# A nanobody against alkylmercury lyase

The starting design is a 126-residue nanobody (VHH) that sits across a helix and a neighbouring strand of its target, an alkylmercury lyase from Actinomycetes. All structures and effects on binding described here are computed predictions, not laboratory measurements.

Target sequence: MRITVLTVPDCPNAAVARDRVRAALAGRTAEVETVEVRDAAEAARWGMTGSPTVLLDGTDPFTRAGAEPSVSCRIYRHADGSADGAPSTDELRRVLGTG

Starting design: QVQLVESGGGLVQAGGSLRLSCAASGRTLSNLYFGWYRQAPGKQRELVAAIYTAGSTVYGDFVKGRFTISRGNAKNTVYLQMNSLSVEDTAVYYCAAADDLKFKVTVNGEKAYDYWGQGTQVTVSS

Folding the sequences together gives this model.
Amino acid sequence: MRITVLTVPDCPNAAVARDRVRAALAGRTAEVETVEVRDAAEAARWGMTGSPTVLLDGTDPFTRAGAEPSVSCRIYRHADGSADGAPSTDELRRVLGTG
Amino acid sequence: QVQLVESGGGLVQAGGSLRLSCAASGRTLSNLYFGWYRQAPGKQRELVAAIYTAGSTVYGDFVKGRFTISRGNAKNTVYLQMNSLSVEDTAVYYCAAADDLKFKVTVNGEKAYDYWGQGTQVTVSS
Repeated sequence: MRITVLTVPDCPNAAVARDRVRAALAGRTAEVETVEVRDAAEAARWGMTGSPTVLLDGTDPFTRAGAEPSVSCRIYRHADGSADGAPSTDELRRVLGTG
Repeated sequence: QVQLVESGGGLVQAGGSLRLSCAASGRTLSNLYFGWYRQAPGKQRELVAAIYTAGSTVYGDFVKGRFTISRGNAKNTVYLQMNSLSVEDTAVYYCAAADDLKFKVTVNGEKAYDYWGQGTQVTVSS
């Protein structure tokens, strides 16, 4: 499995996303890489709909209908009513499947 | 290239404390995450603690709250504070580092680390 964290330059939430991906994997095997996306054309090319976007084997599991490529900050709303700039560890565990 | 040098090892009595340091040098170090490993004679090398770029930490089960990993602010130094030491903690302690922007998660976690120090001996006497 390959996990890609798409981010704009100097996005602090990219490191948060990487930490949560680590926690969600819990000893499973994966490769994780960060790709820096600098403009709207690159965002469209990579499928970044706000920074950071997390791809699992090239697919965004958190995509929403009508989402468009964007270099803006992405807001993730969590089941407990909180929100921040990265998927929660629990949300990542869910989309990585039942191990 | 990144070089890691451990220091702070030595002889300590059971119940005592010791602080290990790992100094990293080389090119841009801001994207490194770090780990401490240990190996006792006749045993496999095992994870003691890791600290990642956003500050989250992981500890080996045997640590039981006794050790703390931390990272110096603007310095490329990582510390391991070891309290309540026992004879079972006697080992060579190694500092390890890897690139946080591109990393592997594997069952054998030590294979995720690209750079290793030479180790520092910690000996706990009863």

Numbering is sequential along each chain, not an antibody scheme, and residues belong to the binder unless marked as the target's.

On the helix, Tyr33 of CDR1 and Tyr52 of CDR2 lie against target Arg22. Ala54 rests on target Ala15 and Val16, Ser56 hydrogen-bonds to target Asp19, and Asp100 of CDR3 forms salt bridges with target Arg18 and Arg22. CDR3 then runs along the strand, where the backbones of Leu101, Phe103 and Val105 pair with target Thr34, Val32 and Ala30, respectively.

## 1. Phe103Leu

Phe103Leu appears to leave predicted affinity lower. Phe103 lays its ring against target Arg18, Arg22 and Val32, bridging helix and strand. The mutant has no reliable pose, perhaps because leucine covers too little of this surface, and phenylalanine stays.

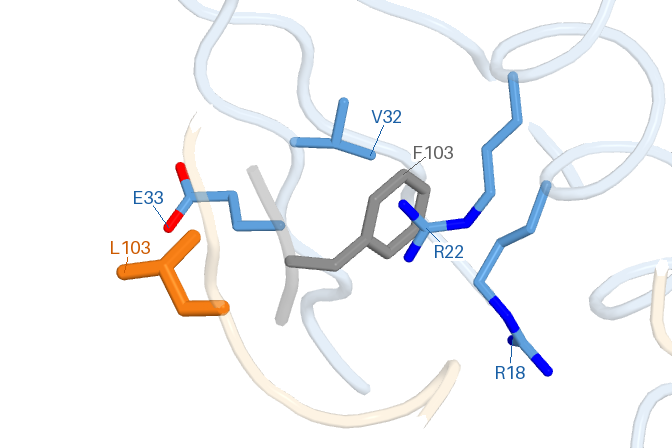
Phe103Leu, with the old side chain in gray, the new in orange, and target Arg18, Arg22, Val32 and Glu33 in blue. Here and below, any dashes link polar atoms that lie close in one sampled model; the text follows the consensus of the predictions, so the two can differ.

## 2. Phe103Met

Phe103Met is predicted to fall far short of the parent sequence. With the same ring removed, the binder again cannot be placed with confidence. In this pose, a flexible hydrophobic chain seems a poor substitute for a flat aromatic face.

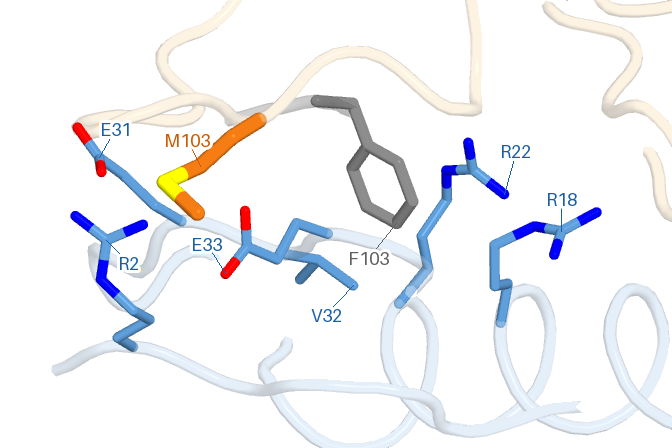
Phe103Met laid onto the earlier pose, near target Arg18, Arg22 and Val32.

## 3. Thr53Val

With Thr53Val built in, the target is expected to find the binder a tighter partner. In CDR2, Thr53 only grazes target Ala15 and Asp19, whereas valine settles against that alanine. Replacing a hydroxyl with a methyl probably suits this small nonpolar spot. The change is carried forward.

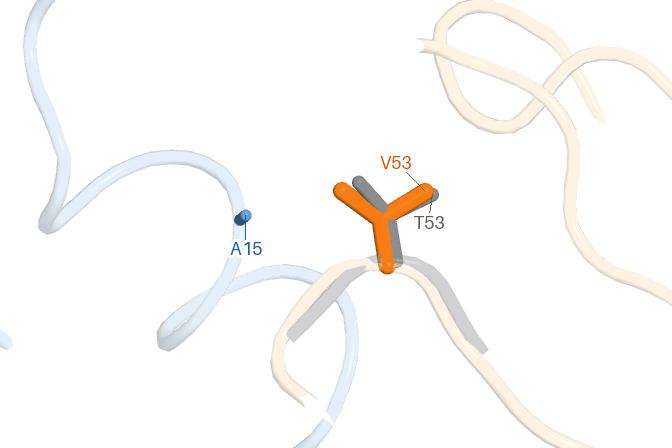
Thr53Val beside target Ala15.

## 4. Ser56Thr/Ala98Gly/Val105Tyr/Asn108Asp

For Ser56Thr/Ala98Gly/Val105Tyr/Asn108Asp, modelled binding shows a gain over the parent sequence, and the pose shifts. Where Val105 touches target Leu25 and pairs with target Ala30, Tyr105 lies against target Arg22 and Val32 and pairs with the latter's backbone. It thus takes over much of the role of Phe103, which moves along to target Thr34.

Thr56 keeps serine's contacts with target Asp19 and adds a backbone hydrogen bond to it. Asp108 touches and hydrogen-bonds to target Thr29, where asparagine has no steady contact. Position 98 has none before or after.

Elsewhere, Tyr33 gains a hydrogen bond to target Arg22, and Tyr52 spreads onto target Asp19 and Ala23. Val53 leaves target Ala15, while Asp100 loses its backbone bond to target Arg18 but escapes the like charge of target Asp19. No single change can be credited, and all four are kept.

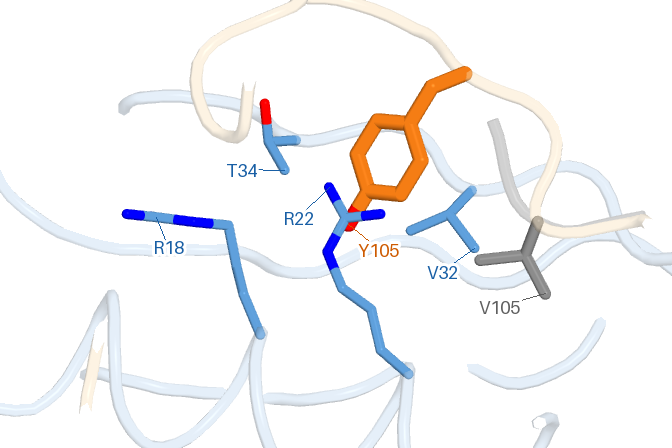
Val105Tyr, with the old binder laid onto the new pose, near target Arg18, Arg22, Val32 and Thr34.

## 5. Phe103Leu

Carrying Phe103Leu, the binder forms a stronger predicted interaction than the parent sequence does. Both residues pair with target Thr34 through the backbone, and neighbouring Lys104 now gains contact with target Glu33. The contrast with mutant 1 probably arises because Tyr105 now supplies the ring between helix and strand. Leucine is kept.

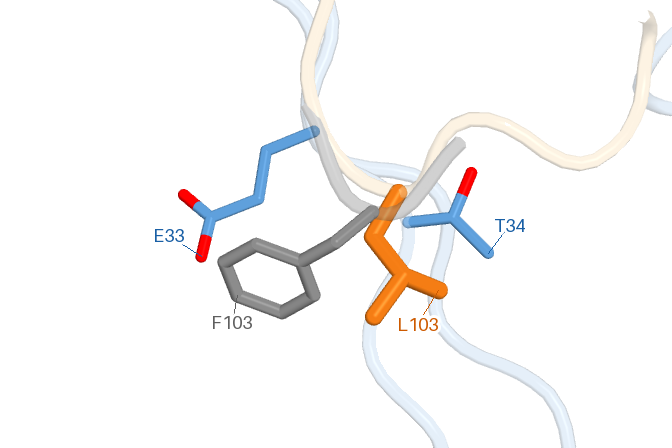
Phe103Leu beside target Glu33 and Thr34.

## 6. Thr106Val

It would seem that Thr106Val leaves computed affinity about where it was. Either side chain merely brushes the strand around target Ala30 and Glu31, so the hydroxyl probably matters little. Asp100 stops packing against target Arg18, at no evident cost. Threonine stays.

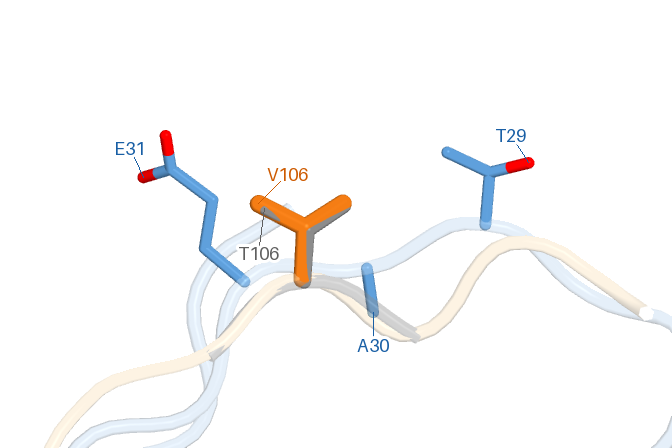
Thr106Val near target Thr29, Ala30 and Glu31.

## 7. Tyr52Lys

Tyr52Lys underperforms the parent sequence by a wide margin in the predictions. Tyr52 covers target Asp19, Arg22 and Ala23, and the mutant finds no dependable pose. Lysine could in principle pair with the aspartate, but it lacks the broad ring and would bring positive charge near the arginine.

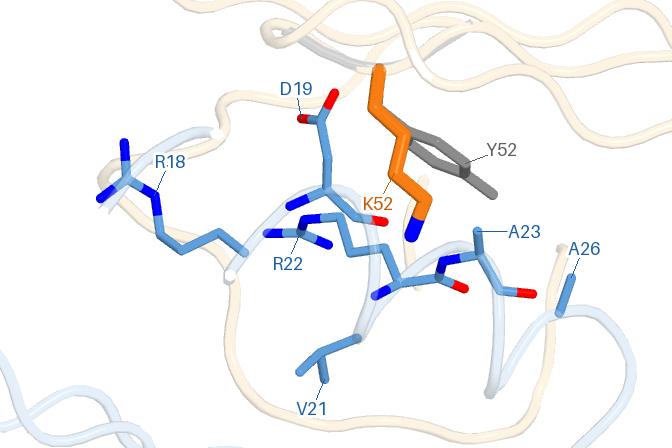
Tyr52Lys laid onto the earlier pose, near target Asp19, Arg22 and Ala23.

## 8. Tyr105Asn

Tyr105Asn is expected to make the binder a much looser partner. Asparagine preserves the backbone pairing with target Val32 but loses the ring's packing against target Arg22 and Val32, and Lys104 lets go of target Glu33. Backbone pairing alone appears insufficient here.

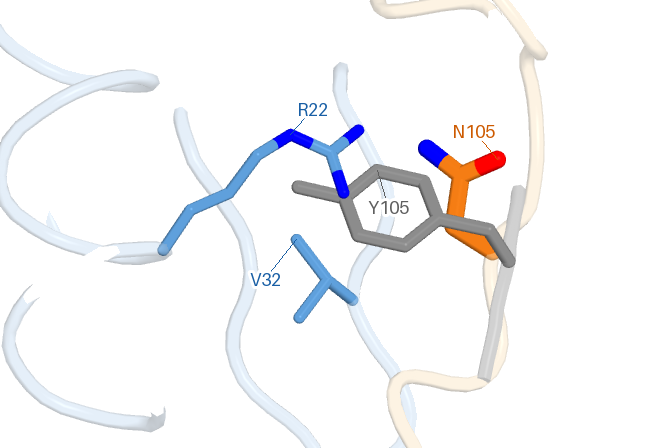
Tyr105Asn beside target Arg22 and Val32.

## 9. Val53Pro/Ala54Tyr/Thr56Ser/Tyr105Ile

The modelled result for Val53Pro/Ala54Tyr/Thr56Ser/Tyr105Ile is a large loss of binding, with no trustworthy pose. In the parent sequence, the backbones of residues 53, 54 and 56 all hydrogen-bond to target Asp19. Proline removes a backbone donor, tyrosine at 54 may crowd the helix, and isoleucine removes the ring at 105. Their shares of the loss cannot be separated.

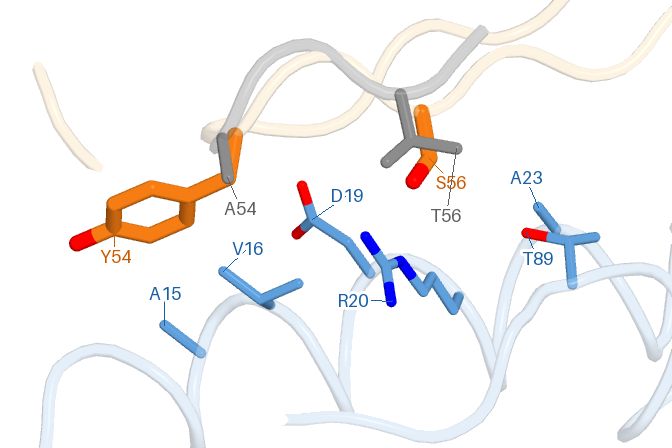
Ala54Tyr and Thr56Ser near target Ala15, Val16, Asp19 and Arg20.

## 10. Tyr52Asp

With Tyr52Asp, the predicted interaction is far weaker than that of the parent sequence, and the binder's placement becomes uncertain. Aspartate is probably too short to replace the ring on the helix, and it may be repelled by target Asp19.

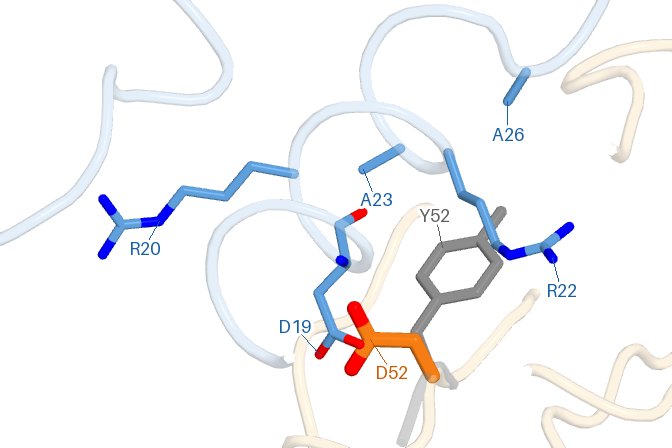
Tyr52Asp laid onto the earlier pose, near target Asp19, Arg22 and Ala23.

## 11. Tyr33Asp

Tyr33Asp appears to leave predicted affinity far lower. Tyr33 both lies against target Arg22 and hydrogen-bonds to it, and the mutant has no settled pose. An acid complements arginine in charge, but this one likely lacks tyrosine's reach and surface.

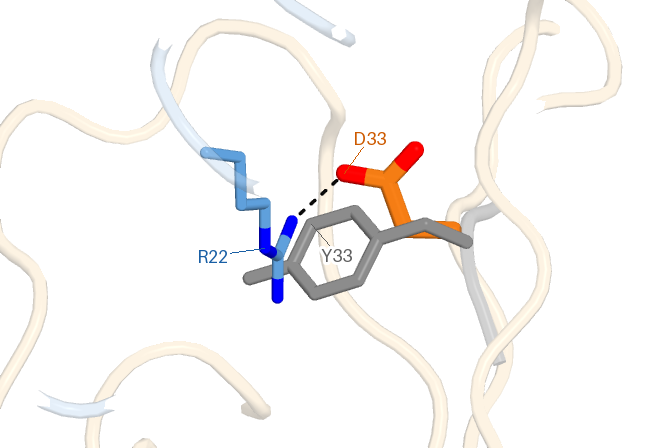
Tyr33Asp near target Arg22.

## 12. Val58Tyr

Val58Tyr roughly matches the parent sequence in computed binding. Valine touches target Ala23, whereas tyrosine touches target Ala26, just past the helix, and Asp100 loses its packing against target Arg18. One small contact seems to be traded for another, and valine stays.

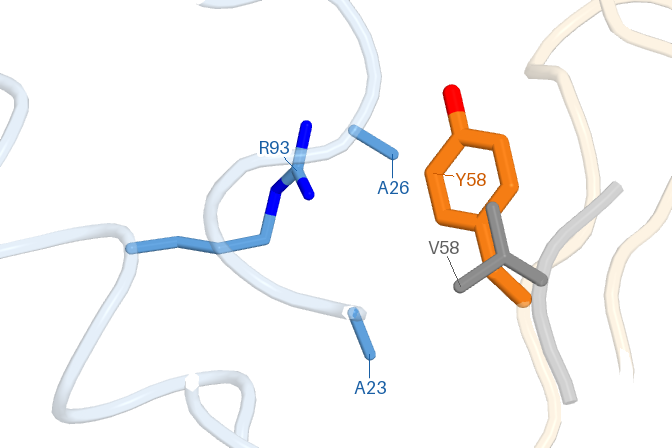
Val58Tyr near target Ala23, Ala26 and Arg93.

## 13. Tyr33Trp

Given Tyr33Trp, the target is expected to find the binder a looser partner. Tryptophan still lies against target Arg22 but does not reproduce the hydrogen bond. The loss is milder than with aspartate, suggesting that ring and hydroxyl both contribute.

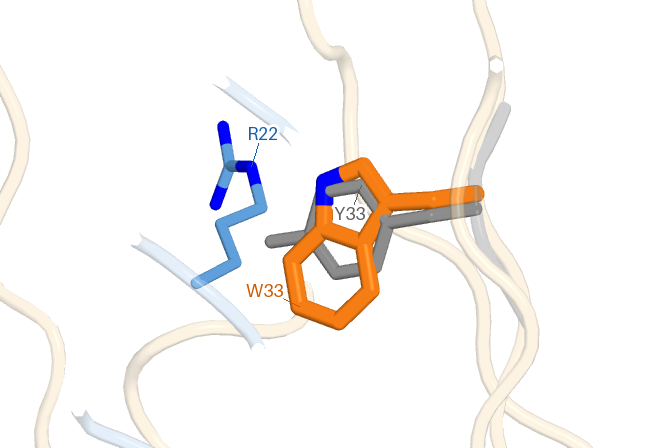
Tyr33Trp beside target Arg22.

## 14. Asp99Ser

For Asp99Ser, modelled binding is about level with the parent sequence. Both residues only skim target Arg22, so this CDR3 charge seems dispensable. Asp100 again loses its packing against target Arg18. The change is not kept.

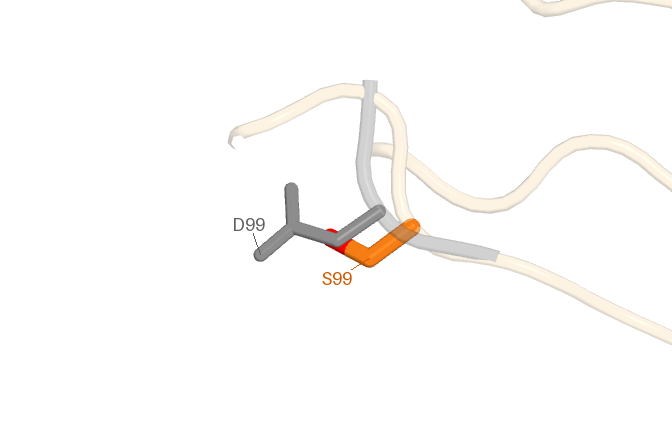
Asp99Ser, with no target residue close enough to be drawn.

## 15. Asp100Pro

Carrying Asp100Pro, the binder forms a far weaker predicted interaction and has no reliable pose. Proline cannot make aspartate's salt bridges to target Arg18 and Arg22. The missing charge is a likely cause, although proline may also distort CDR3.

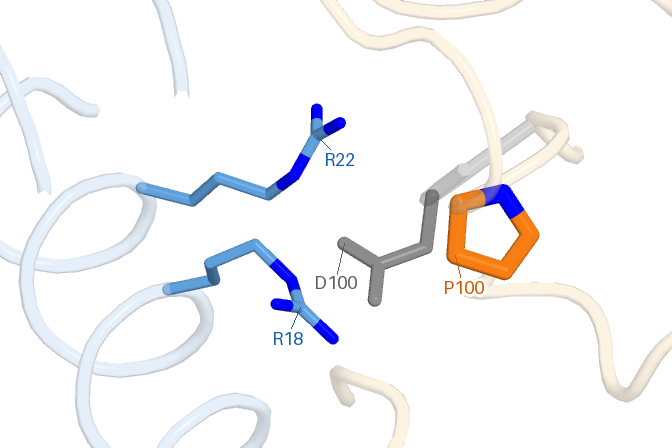
Asp100Pro near target Arg18 and Arg22.

## 16. Leu101Ser

It would seem that Leu101Ser leaves computed affinity higher. In the shifted pose neither residue contacts the target steadily, and Asp100 loses its packing against target Arg18, so the contacts do not explain the gain. Serine is carried forward.

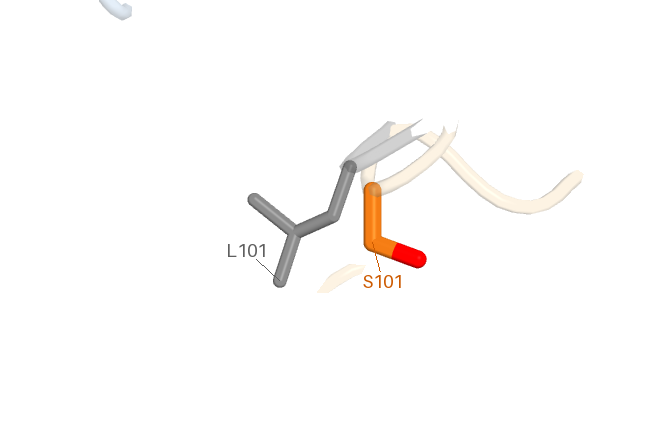
Leu101Ser, with no target residue near enough to show.

## 17. Tyr52Ser

Tyr52Ser is predicted to trail the parent sequence badly, and no convincing pose emerges. Serine retains a hydroxyl but not the ring that covers target Asp19, Arg22 and Ala23. Since positive, negative and neutral replacements all fare poorly, the missing ring is the simplest explanation.

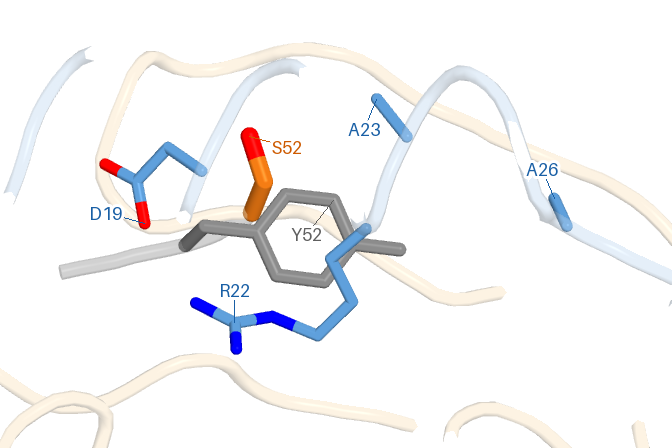
Tyr52Ser near target Asp19, Arg22, Ala23 and Ala26.

## 18. Leu103Phe

Leu103Phe is expected to make the binder a looser partner. Phenylalanine keeps the backbone pairing with target Thr34 and even adds a hydrogen bond to that residue, so the contacts do not account for the loss. The outcome does agree with mutant 5, and leucine stays.

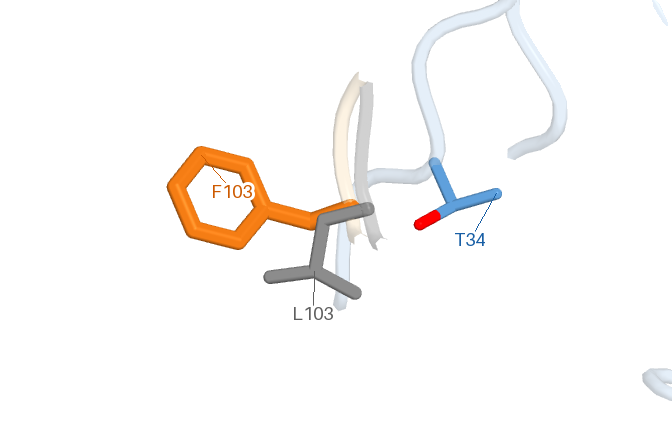
Leu103Phe beside target Thr34.

## 19. Tyr52Ile/Tyr105Leu/Asp108Glu/Gly109Ile

For Tyr52Ile/Tyr105Leu/Asp108Glu/Gly109Ile, modelled binding shows a large loss relative to the parent sequence, with no dependable pose. Two rings that meet target Arg22 become aliphatic, the acid at target Thr29 lengthens, and a glycine grazing target Arg28 gains bulk. Earlier mutants make the lost tyrosines plausible causes, but this one isolates none of its changes.

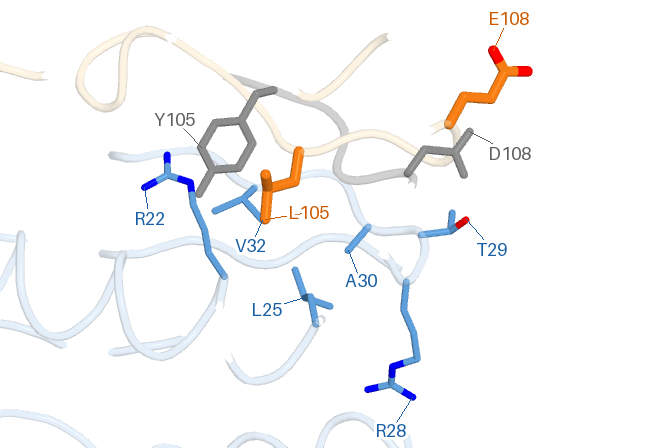
Tyr105Leu and Asp108Glu near target Arg22, Leu25, Thr29 and Val32.

## The best design

Mutant 16 is the best design, with far better predicted binding than the start and a confidently modelled interface. It carries Thr53Val/Ser56Thr/Ala98Gly/Leu101Ser/Phe103Leu/Val105Tyr/Asn108Asp.

Final sequence: QVQLVESGGGLVQAGGSLRLSCAASGRTLSNLYFGWYRQAPGKQRELVAAIYVAGTTVYGDFVKGRFTISRGNAKNTVYLQMNSLSVEDTAVYYCAAGDDSKLKYTVDGEKAYDYWGQGTQVTVSS

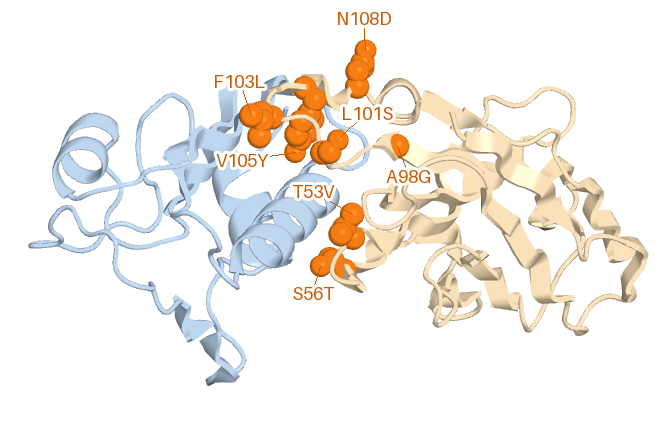
The final complex, with the target in pale blue, the binder in pale orange and the side chains that differ from the start as orange spheres.

## What this target wants from a binder

The predictions favor aromatic rings around target Arg22. Tyr33 adds a hydrogen bond to its packing, Tyr52 covers the helix, and Tyr105 bridges to target Val32. They also favor an acid at position 100, paired with target Arg18 and Arg22, though only proline is compared with it.

In the favored pose, a compact CDR2 holds target Asp19 through the backbones of residues 53 to 56 and the Thr56 hydroxyl. The backbones of Leu103, Tyr105 and Val107 pair with target Thr34, Val32 and Ala30, and Asp108 bonds to target Thr29. Position 103 prefers phenylalanine while it bridges helix and strand, but leucine once Tyr105 does so, which makes rejected changes worth revisiting after a pose shifts.

Positions 58, 99 and 106 tolerate the changes tried, and serine is preferred to leucine at 101. The predictions argue against replacing any of the three tyrosines, even with a seemingly complementary charge, and against giving up Asp100 for proline.